The target is a protein-tyrosine-phosphatase from an unclassified Glaciimonas, and the sequence shown may be one domain of it.

Target sequence: MINTILVLCLGNICRSPMAEGLFKQALPEKKIFSAGITAMVGHPADPFTIEILQQRGIDISEHRGQGLVSWMVSQADLIMTMDIAQKQYVEQKYPSAKGKVFRLGEYANSDIADPYRKDKAAFEQSYTLINAGVEEWVKRLHKIEQPVRPVKKAAHE

Starting binder: QDEIKANLVAQLKFQSKTMTPEQQLETILELPAQLKFFKKWAKEEKGVDLDKNPEKFFKYLLILRKEALEGKI

Structure prediction before any mutation:
Amino acid sequence: MINTILVLCLGNICRSPMAEGLFKQALPEKKIFSAGITAMVGHPADPFTIEILQQRGIDISEHRGQGLVSWMVSQADLIMTMDIAQKQYVEQKYPSAKGKVFRLGEYANSDIADPYRKDKAAFEQSYTLINAGVEEWVKRLHKIEQPVRPVKKAAHE
Amino acid sequence: QDEIKANLVAQLKFQSKTMTPEQQLETILELPAQLKFFKKWAKEEKGVDLDKNPEKFFKYLLILRKEALEGKI
Repeated sequence: MINTILVLCLGNICRSPMAEGLFKQALPEKKIFSAGITAMVGHPADPFTIEILQQRGIDISEHRGQGLVSWMVSQADLIMTMDIAQKQYVEQKYPSAKGKVFRLGEYANSDIADPYRKDKAAFEQSYTLINAGVEEWVKRLHKIEQPVRPVKKAAHE
Repeated sequence: QDEIKANLVAQLKFQSKTMTPEQQLETILELPAQLKFFKKWAKEEKGVDLDKNPEKFFKYLLILRKEALEGKI
């Protein structure tokens, strides 16, 4: 069972807080958190990231950038990265993470570019890719974690 | 400089809300800037040299967490 998901990017202000918010909304029963490989410590999420998520009913105004540390890697059942370089970095620095580190865009074979210091359109493009990745991972998690179906809720009886 | 300190304090407050005390101590011990801040705070604000009193790390972490949540740091 996947109970804990760690989402990574470099700064922990643009991409990983966005993905964290989307995962929390889709998987409210799981522990979801994010960190940065070269984190902007103590900074709130980027204003565009906050705005885009707020428009979708997700409040991340309390988020503060934090650095990736060893216990986070150990505790995570699944680790999401934004690109292949971040995946390789984590696997090299934390060999115990091998086998549970994947790109968020893995199933679309895509890397998700850093929108930092770019316009809102760049953040919207990042959102589109991040949301697609989150939706794909959520679908797959639901498929492998399917509970026994309730008998009383047959849709076409 | 002052921005760096303010950012460390903001992170400590956030982590006091989102981590267990054990997780937060492990985080502080692994990150040099946070560890330096913690030791300096303990000495200057609480009169305790944590380098000479390592058994007191967890006690003063609990105090730091409470004061961070109360806005006293």

Every structure and every outcome below is computed, and only experiments could confirm them.

## Design 1: N7L, F14Y, M19Q

What happens if the binder's helix 1 takes a greasy Leu7 and a hydroxyl-bearing Tyr14, while the loop after it swaps Met19 for a polar Gln? The comparison is with the incumbent, the best design so far, which for now is the starting binder.

Result: Predicted affinity falls sharply, and the incumbent stays. Yet the modelled contacts look healthy. Asn7 only grazed the target's Val41, Gly42 and His43, whereas Leu7 rests against Gly42 and His43. Tyr14 keeps Phe14's contacts with Glu62, His63 and Arg64. Gln19 still covers Trp71, as Met19 did, and adds a hydrogen bond to the target's Gln66. The contacts don't explain the drop, and the three mutations can't be separated.

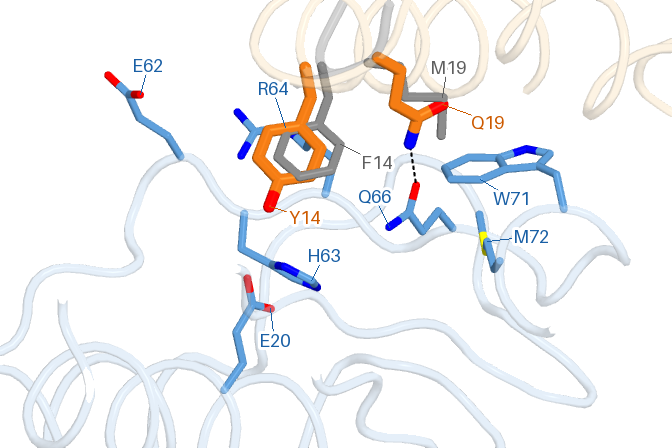
Old side chains are gray, new ones orange and target residues blue in this view of F14Y and M19Q near Glu62, His63, Gln66 and Trp71. These views use one predicted model apiece and draw its polar contacts as dashes; the discussion ignores those that don't recur across predictions.

## Design 2: E3D, Q11E, E26D

Can small changes in acidity and length help? Glu3 and Glu26, in helices 1 and 2, each shorten to Asp, and Gln11 in helix 1 becomes a charged Glu.

Result: This design is inferior by the score, by a wide margin, so nothing is carried forward. Gln11 had packed against the target's Val41 and Gln66, Glu26 had lightly touched Trp71, and Glu3 had no lasting contact. The model now finds no placement it trusts. One possible reason is that Glu11 brings a negative charge to a spot where a neutral side chain had sat beside Val41, but the other two mutations may share the blame.

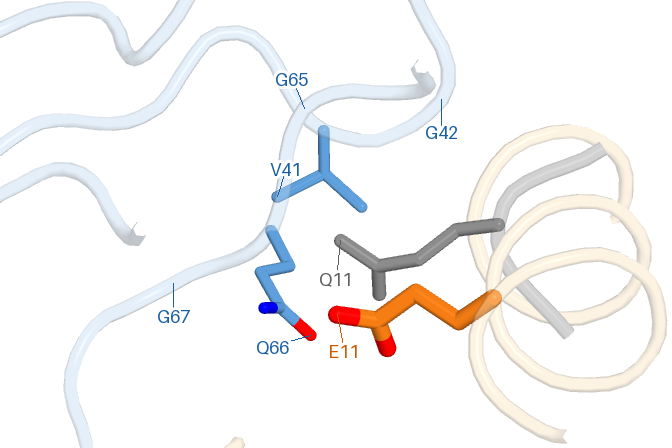
Q11E is shown beside the target's Val41, Gly42 and Gln66.

## Design 3: Q15A, M19I, Q23M

Would a less polar surface do better? Gln15 in helix 1 becomes Ala, Met19 in the loop becomes Ile, and Gln23 in helix 2 becomes Met.

Result: The combination is predicted to be damaging, with a large loss, and the incumbent remains. Before, Gln15 hydrogen-bonded to the target's Gln66, Met19 lay against Trp71, and Gln23 packed on Trp71 while its backbone hydrogen-bonded to the same residue. None of these contacts can be read reliably in the new model. Met23 lacks the amide group of Gln23, which may matter, though the design doesn't isolate it.

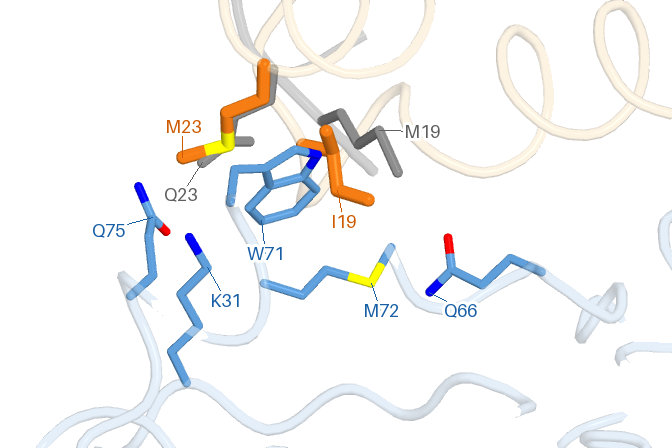
Q23M and M19I are shown around the target's Trp71, with Gln66 and Gln75 nearby.

## Design 4: Q11F, E26L, E30D

Can two large hydrophobic side chains, Phe11 in helix 1 and Leu26 in helix 2, improve the fit while Glu30, near the end of helix 2, shortens to Asp?

Result: Predicted affinity is much lower, and all three mutations are dropped. In the incumbent, Gln11 touches the target's Val41 and Gln66, and Glu26 brushes Trp71. Glu30 does more: it packs on Val69 and Ser70, and its side chain hydrogen-bonds to both the backbone and the side chain of Ser70. The new complex has no dependable placement. Asp keeps the charge but is shorter, so it may reach Ser70 less well.

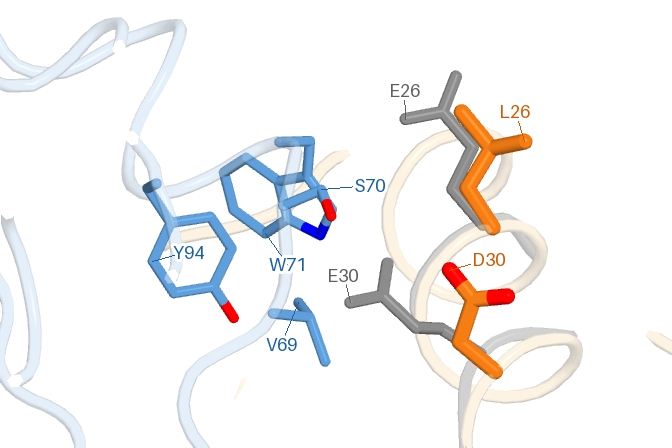
E30D and E26L, laid onto the earlier pose, are shown near the target's Val69, Ser70 and Trp71.

## Design 5: M19Q, Q34E

Does Gln19 fare differently when its only partner is Q34E, a change from neutral to acidic in helix 3?

Result: The pair is predicted to be harmful, again by a large margin, so Met19 and Gln34 are kept. Met19 had been lying against the target's Trp71, and Gln34 had no stable contact with the target. With both changed, the computed interface is no longer certain. Gln19 is more polar than Met19, but nothing here shows whether that, the added charge at position 34 or the pairing is responsible.

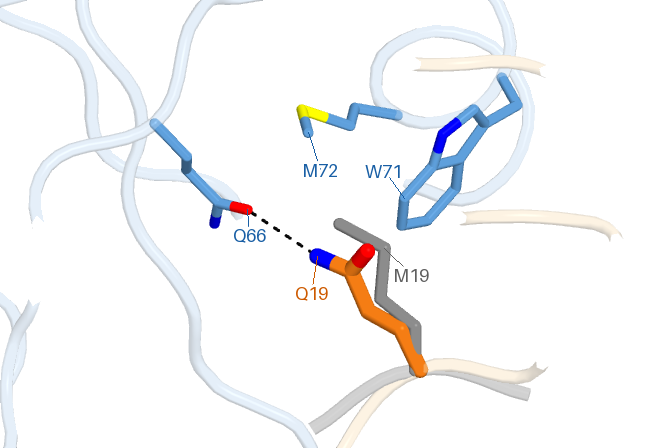
M19Q is shown beside the target's Gln66, Trp71 and Met72.

## Design 6: N7D, F14S, Q15N

What if helix 1 becomes smaller and more acidic, with Asp7, Ser14 and Asn15?

Result: Predicted affinity drops a long way, and the incumbent is unchanged. Asn7 had made slight contact with the target's Val41, Gly42 and His43. Phe14 had covered Glu62, His63 and Arg64, and Gln15 had hydrogen-bonded to Gln66. The model can't settle on a replacement for that arrangement. Ser14 has no aromatic ring and far less surface than Phe14, which is a plausible source of trouble, but all three changes arrive together.

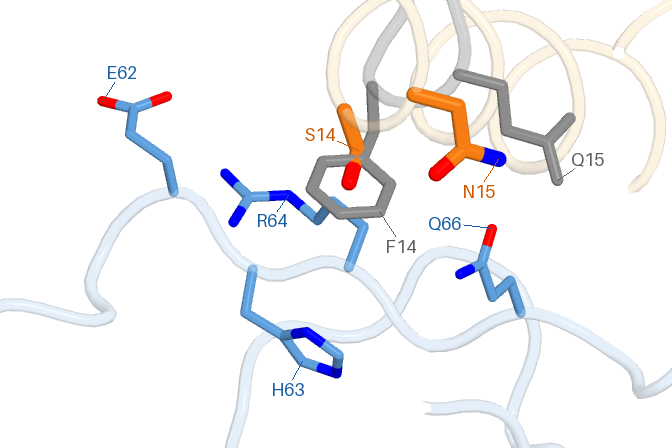
F14S and Q15N, laid onto the earlier pose, are shown near the target's His63, Arg64 and Gln66.

## Design 7: F14M, E30Q

Can Phe14 be replaced by a flexible hydrophobic side chain, Met, while Glu30 gives up its charge to become Gln?

Result: By the score this is far inferior, and neither mutation is kept. Phe14 had packed against the target's Glu62, His63 and Arg64, while Glu30 had packed on Val69 and Ser70 and hydrogen-bonded to Ser70. The new pose is too uncertain to show what survives. Met keeps the greasiness but not the aromatic ring, and Gln keeps the length but not the negative charge. Either loss could contribute.

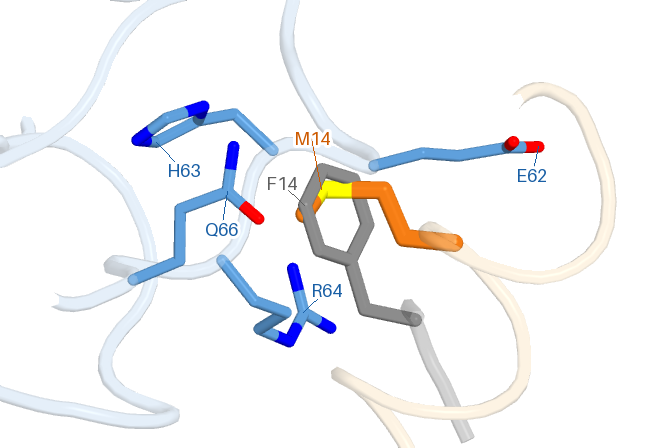
F14M is shown near the target's Glu62, His63 and Arg64.

## Design 8: Q15E, E30D

Does it help to make position 15 acidic while shortening the acid at position 30?

Result: No, the predicted effect is strongly damaging, and the incumbent stands. Gln15 had a hydrogen bond to the target's Gln66, and Glu30 held Ser70 through its side chain while packing on Val69. Neither set of contacts can be confirmed in the new model. Asp30's shorter reach may again be a handicap, but the new charge at Glu15 is an equally open explanation.

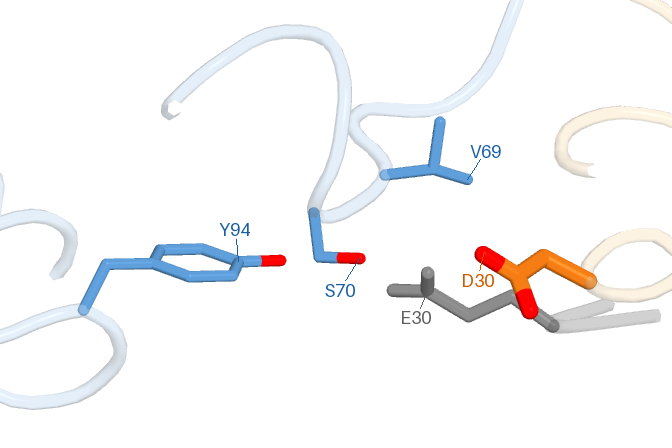
E30D is shown beside the target's Val69 and Ser70.

## Design 9: F14R, Q23W, T27N

How does the interface respond to a positive charge at position 14, a large aromatic at position 23 and a longer polar side chain at position 27? The first is in helix 1, the others in helix 2.

Result: Predicted affinity is far lower, so all three are rejected. Phe14 had packed on the target's Glu62, His63 and Arg64. Gln23 and Thr27 had both engaged Trp71, with Thr27 also resting on Val69. The model offers no convincing replacement. Arg14 could repel the target's Arg64, since both are positive, though the other changes prevent a firm verdict.

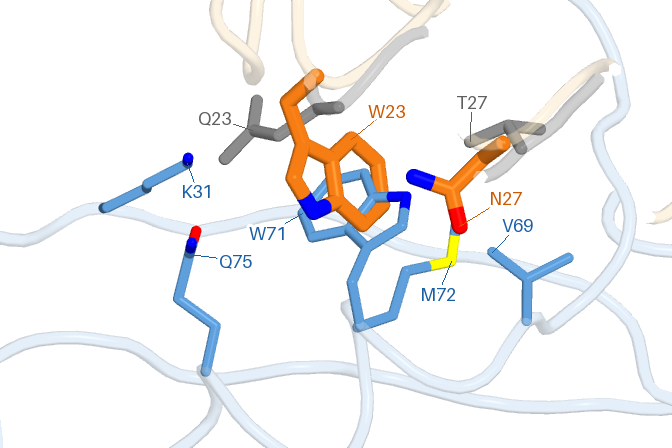
Q23W and T27N, laid onto the earlier pose, are shown near the target's Val69, Trp71 and Gln75.

## Design 10: Q11R, F14L, E30D

Would a positive Arg11 and an aliphatic Leu14, both in helix 1, work with Asp30 in helix 2?

Result: The trio is predicted to be harmful, and the loss is large. The incumbent keeps Gln11 against the target's Val41 and Gln66, Phe14 against Glu62, His63 and Arg64, and Glu30 on Val69 and Ser70. None of that can be traced with confidence after the changes. Leu14 is hydrophobic but not aromatic, so a lost ring is one candidate cause among three.

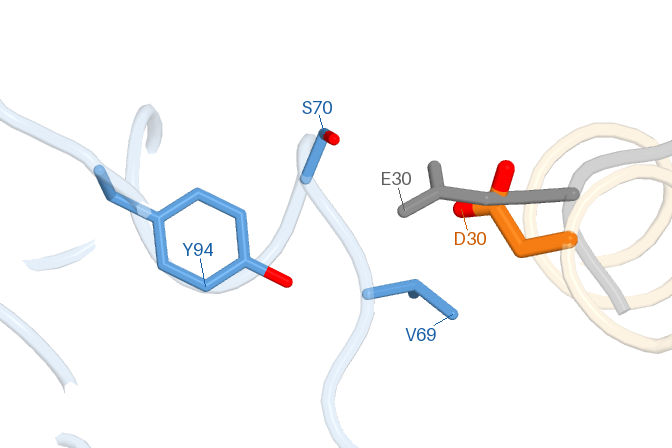
E30D, laid onto the earlier pose, is shown near the target's Val69 and Ser70.

## Design 11: E3D, Q15L, E30Y

Can a bulky Tyr replace the acid at position 30, alongside Leu15 and the mild E3D change in helix 1?

Result: The score places this design well below the incumbent, which stays in place. Glu30 had hydrogen-bonded to the target's Ser70 and packed on Val69, and Gln15 had bonded to Gln66. Glu3 had no steady partner. The model now gives no reliable interface. Tyr30 is bulkier and lacks Glu's negative charge, so it may suit the Ser70 site poorly, but Leu15 could also be at fault.

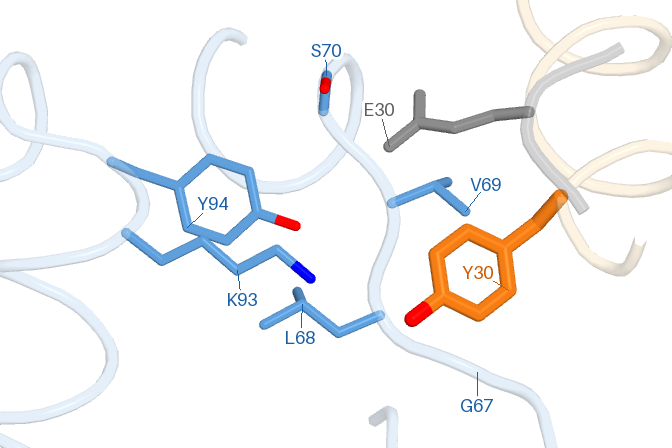
E30Y, laid onto the earlier pose, is shown near the target's Val69, Ser70 and Tyr94.

## Design 12: F14D, Q23Y

What if the aromatic ring leaves position 14, replaced by Asp, while another appears at position 23 as Tyr?

Result: Predicted affinity falls heavily, and both mutations are discarded. Phe14 had covered the target's Glu62, His63 and Arg64. Gln23 had packed on Trp71, with a further hydrogen bond from its backbone. The new arrangement is unresolved. Asp14 is small and negative and would sit near the negative Glu62, a likely mismatch, although Tyr23 may add to the problem.

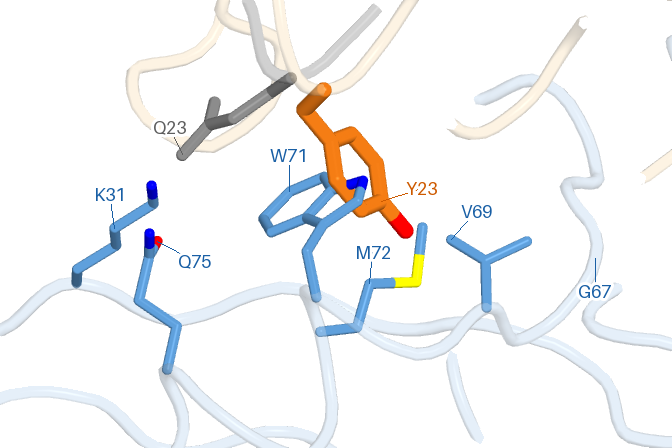
Q23Y, laid onto the earlier pose, is shown near the target's Trp71, Met72 and Gln75.

## Design 13: Q11G, M19Q

What happens when position 11 in helix 1 loses its side chain altogether and the loop carries Gln19?

Result: Predicted affinity rises, and this design becomes the new incumbent, carrying both mutations forward. Gly11 only skims the target's Val41 and Gly42, where Gln11 had packed on Val41 and Gln66. Gln19 keeps the contact with Trp71 and gains a hydrogen bond to Gln66, while Gln15 loses its own bond to that residue. Elsewhere, Asn7 now packs on His43 and Glu26 on Trp71. A smaller residue at position 11 may let the helix settle differently, but the gain belongs to the pair.

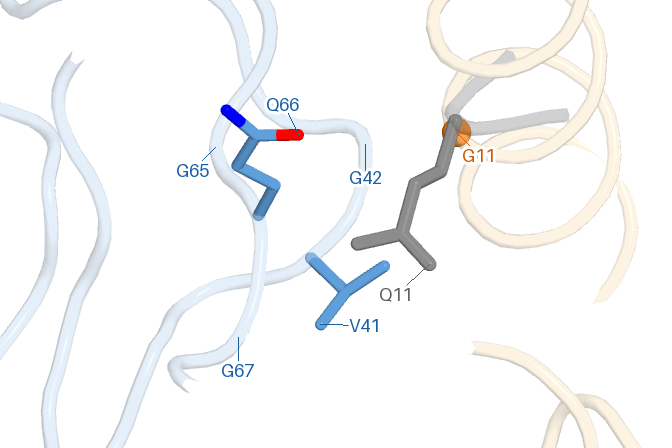
Q11G is shown beside the target's Val41, Gly42 and Gln66.

## Design 14: K17R, E26A, E30D

Starting from the new incumbent, can Arg17 stand in for Lys17 in helix 1 while Ala26 and Asp30 trim helix 2?

Result: The set is predicted to be strongly damaging, and the incumbent holds. Lys17 had formed a salt bridge with the target's Glu62, Glu26 had packed on Trp71, and Glu30 had bonded to Ser70. The model no longer supports a definite pose. Arg keeps the positive charge, so charge alone doesn't account for the loss. Ala26 and Asp30 both offer less side chain to the target, which may be part of it.

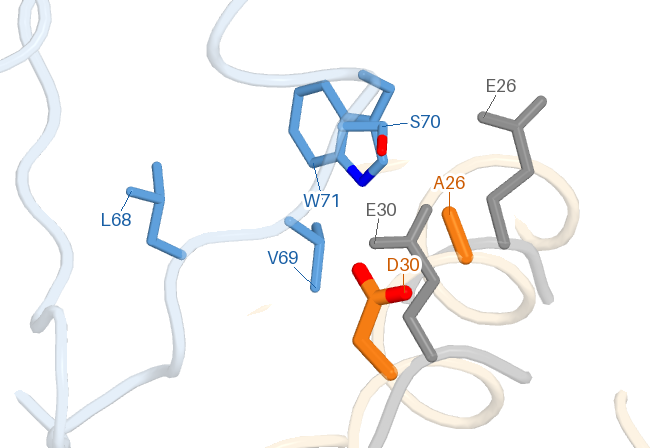
E30D and E26A, laid onto the earlier pose, are shown near the target's Val69, Ser70 and Trp71.

## Design 15: N7H, A10L, Q23F

Does more bulk help, with His7 and Leu10 in helix 1 and Phe23 in helix 2?

Result: Predicted affinity is much lower, and none of the three is adopted. Asn7 had packed on and hydrogen-bonded to the target's His43, Ala10 had sat against Gly42, and Gln23 had engaged Trp71. Their replacements have no trustworthy placement. Leu10 is considerably larger than Ala10 and may crowd Gly42, but this remains one guess among several.

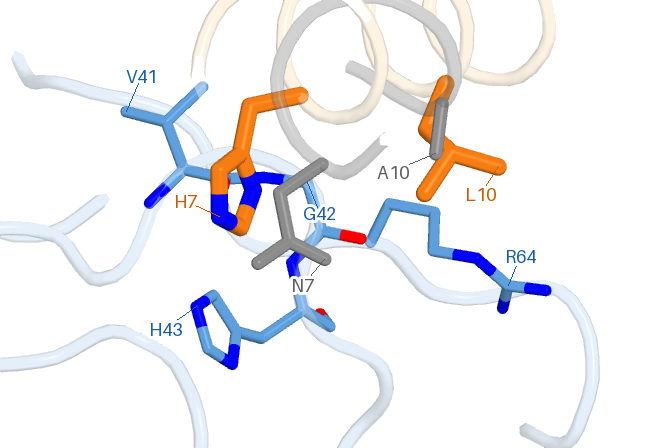
N7H and A10L, laid onto the earlier pose, are shown near the target's Gly42 and His43.

## Design 16: K17Q, E30M

Can the binder do without two charges, with Gln17 in helix 1 and Met30 in helix 2?

Result: The score is far inferior, and both charged residues stay. Lys17 had paired with the target's Glu62, and Glu30 had hydrogen-bonded to Ser70 while packing on Val69. Gln17 can't form a salt bridge, and Met30 has no charge or comparable polar group to offer Ser70. Either loss could plausibly weaken the modelled interface, which is now poorly defined.

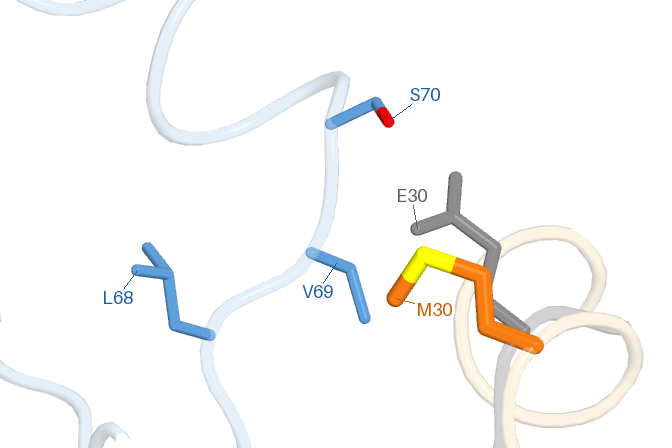
E30M, laid onto the earlier pose, is shown near the target's Leu68, Val69 and Ser70.

## Design 17: E26G, E30Q

How much does helix 2 depend on its two acids, if Glu26 becomes Gly and Glu30 becomes Gln?

Result: The change is predicted to be harmful, with a large fall, so both acids are retained. Glu26 had packed on the target's Trp71, and Glu30 had held Ser70 and leaned on Val69. The resulting model is indecisive. Gly26 removes the side chain that met Trp71, and glycine also tends to loosen helices. Gln30's missing charge is a second possible cause.

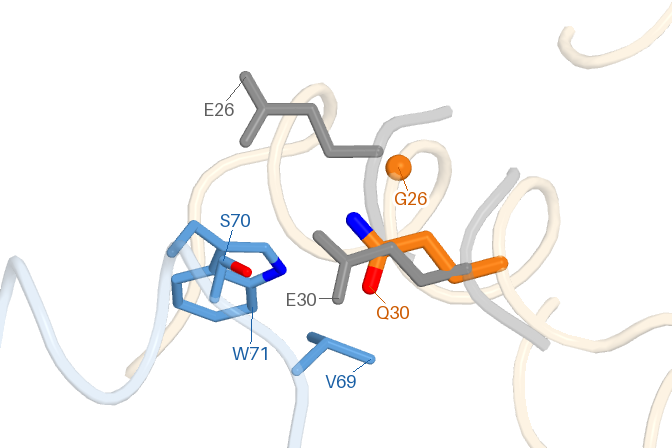
E30Q and E26G, laid onto the earlier pose, are shown near the target's Val69, Ser70 and Trp71.

## Design 18: G11Q, F57M, F58K

What if Gln returns to position 11 while two phenylalanines in helix 4 become Met57 and Lys58?

Result: Predicted affinity falls steeply, and Gly11, Phe57 and Phe58 remain. Gly11 had barely met the target's Val41 and Gly42, and neither phenylalanine had a steady target contact. The contacts therefore say little about the loss. Replacing aromatic Phe58 with charged Lys might disturb the binder's own fold, but that is an inference, and Gln11 isn't cleared either.

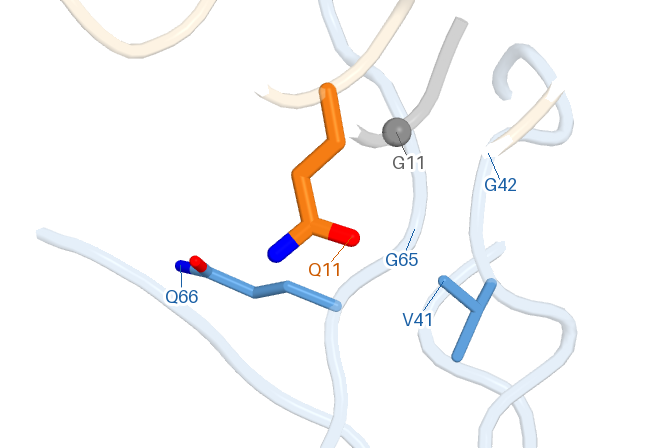
G11Q is shown beside the target's Val41, Gly42 and Gln66.

## Design 19: F14Y, Q24L, E45N

Can Tyr14 work in the current incumbent, joined by Leu24 in helix 2 and Asn45 in helix 3?

Result: This design is superior by the score, and its three mutations are carried forward. Phe14 had packed on the target's His63 and Arg64. Tyr14 keeps those contacts, also packs on Glu62 and hydrogen-bonds to His63. Tyr retains the aromatic ring and adds a polar hydroxyl, which may suit this mixed, polar patch. Positions 24 and 45 have no steady target contact before or after, so their share of the gain is unknown.

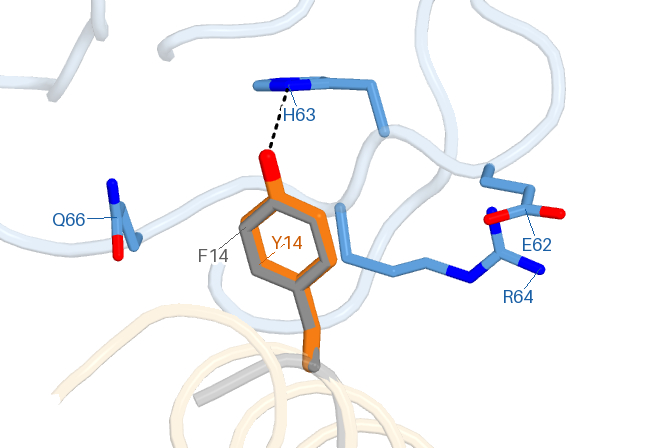
F14Y is shown near the target's Glu62, His63 and Arg64.

## What this target wants from a binder

The best design overall is the one just described, which combines Q11G, M19Q, F14Y, Q24L and E45N. It is predicted to be far better than the starting binder.

Final binder: QDEIKANLVAGLKYQSKTQTPEQLLETILELPAQLKFFKKWAKENKGVDLDKNPEKFFKYLLILRKEALEGKI

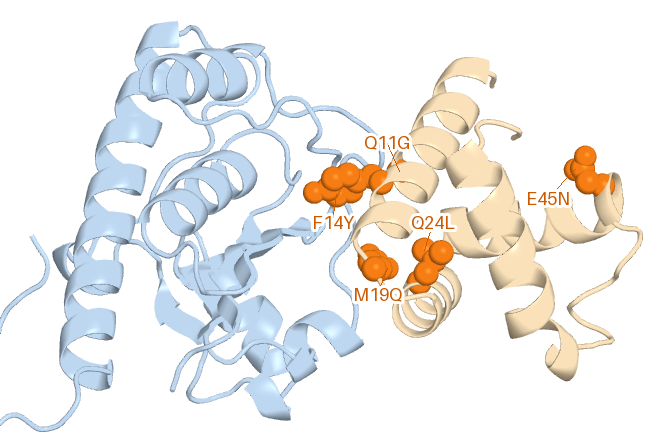
The whole final complex shows the target in pale blue and the binder in pale orange, with the side chains that differ from the start as orange spheres.

The predictions favor an aromatic side chain at position 14, against the target's Glu62, His63 and Arg64. Tyr appears in the best design, though it also appeared in a poor one, while Ser, Met, Arg, Leu and Asp all came with large losses. At position 30 they favor Glu, which packs on Val69 and bonds to Ser70. Asp, Gln, Tyr and Met all fared badly there, always alongside other mutations.

Around the target's Trp71, the model keeps Gln19, Gln23, Glu26 and Thr27, a mostly polar group. Gln19 also bonds to Gln66, but it succeeded only together with Gly11 and failed in two other combinations, so it looks dependent on context. Every replacement tried at positions 23 and 26 accompanied a loss.

Near Gly42 and His43, small or modest side chains are favored: Gly11, Ala10 and the polar Asn7. At position 17, Lys remains the safer choice near Glu62, since neither Arg nor Gln came through.

What to avoid, on this evidence, is trading the ring at position 14 for anything non-aromatic, altering Glu30, or adding bulk at positions 10 and 11. Most of these mutations were tested in groups, so these are leanings to test one at a time, not settled rules.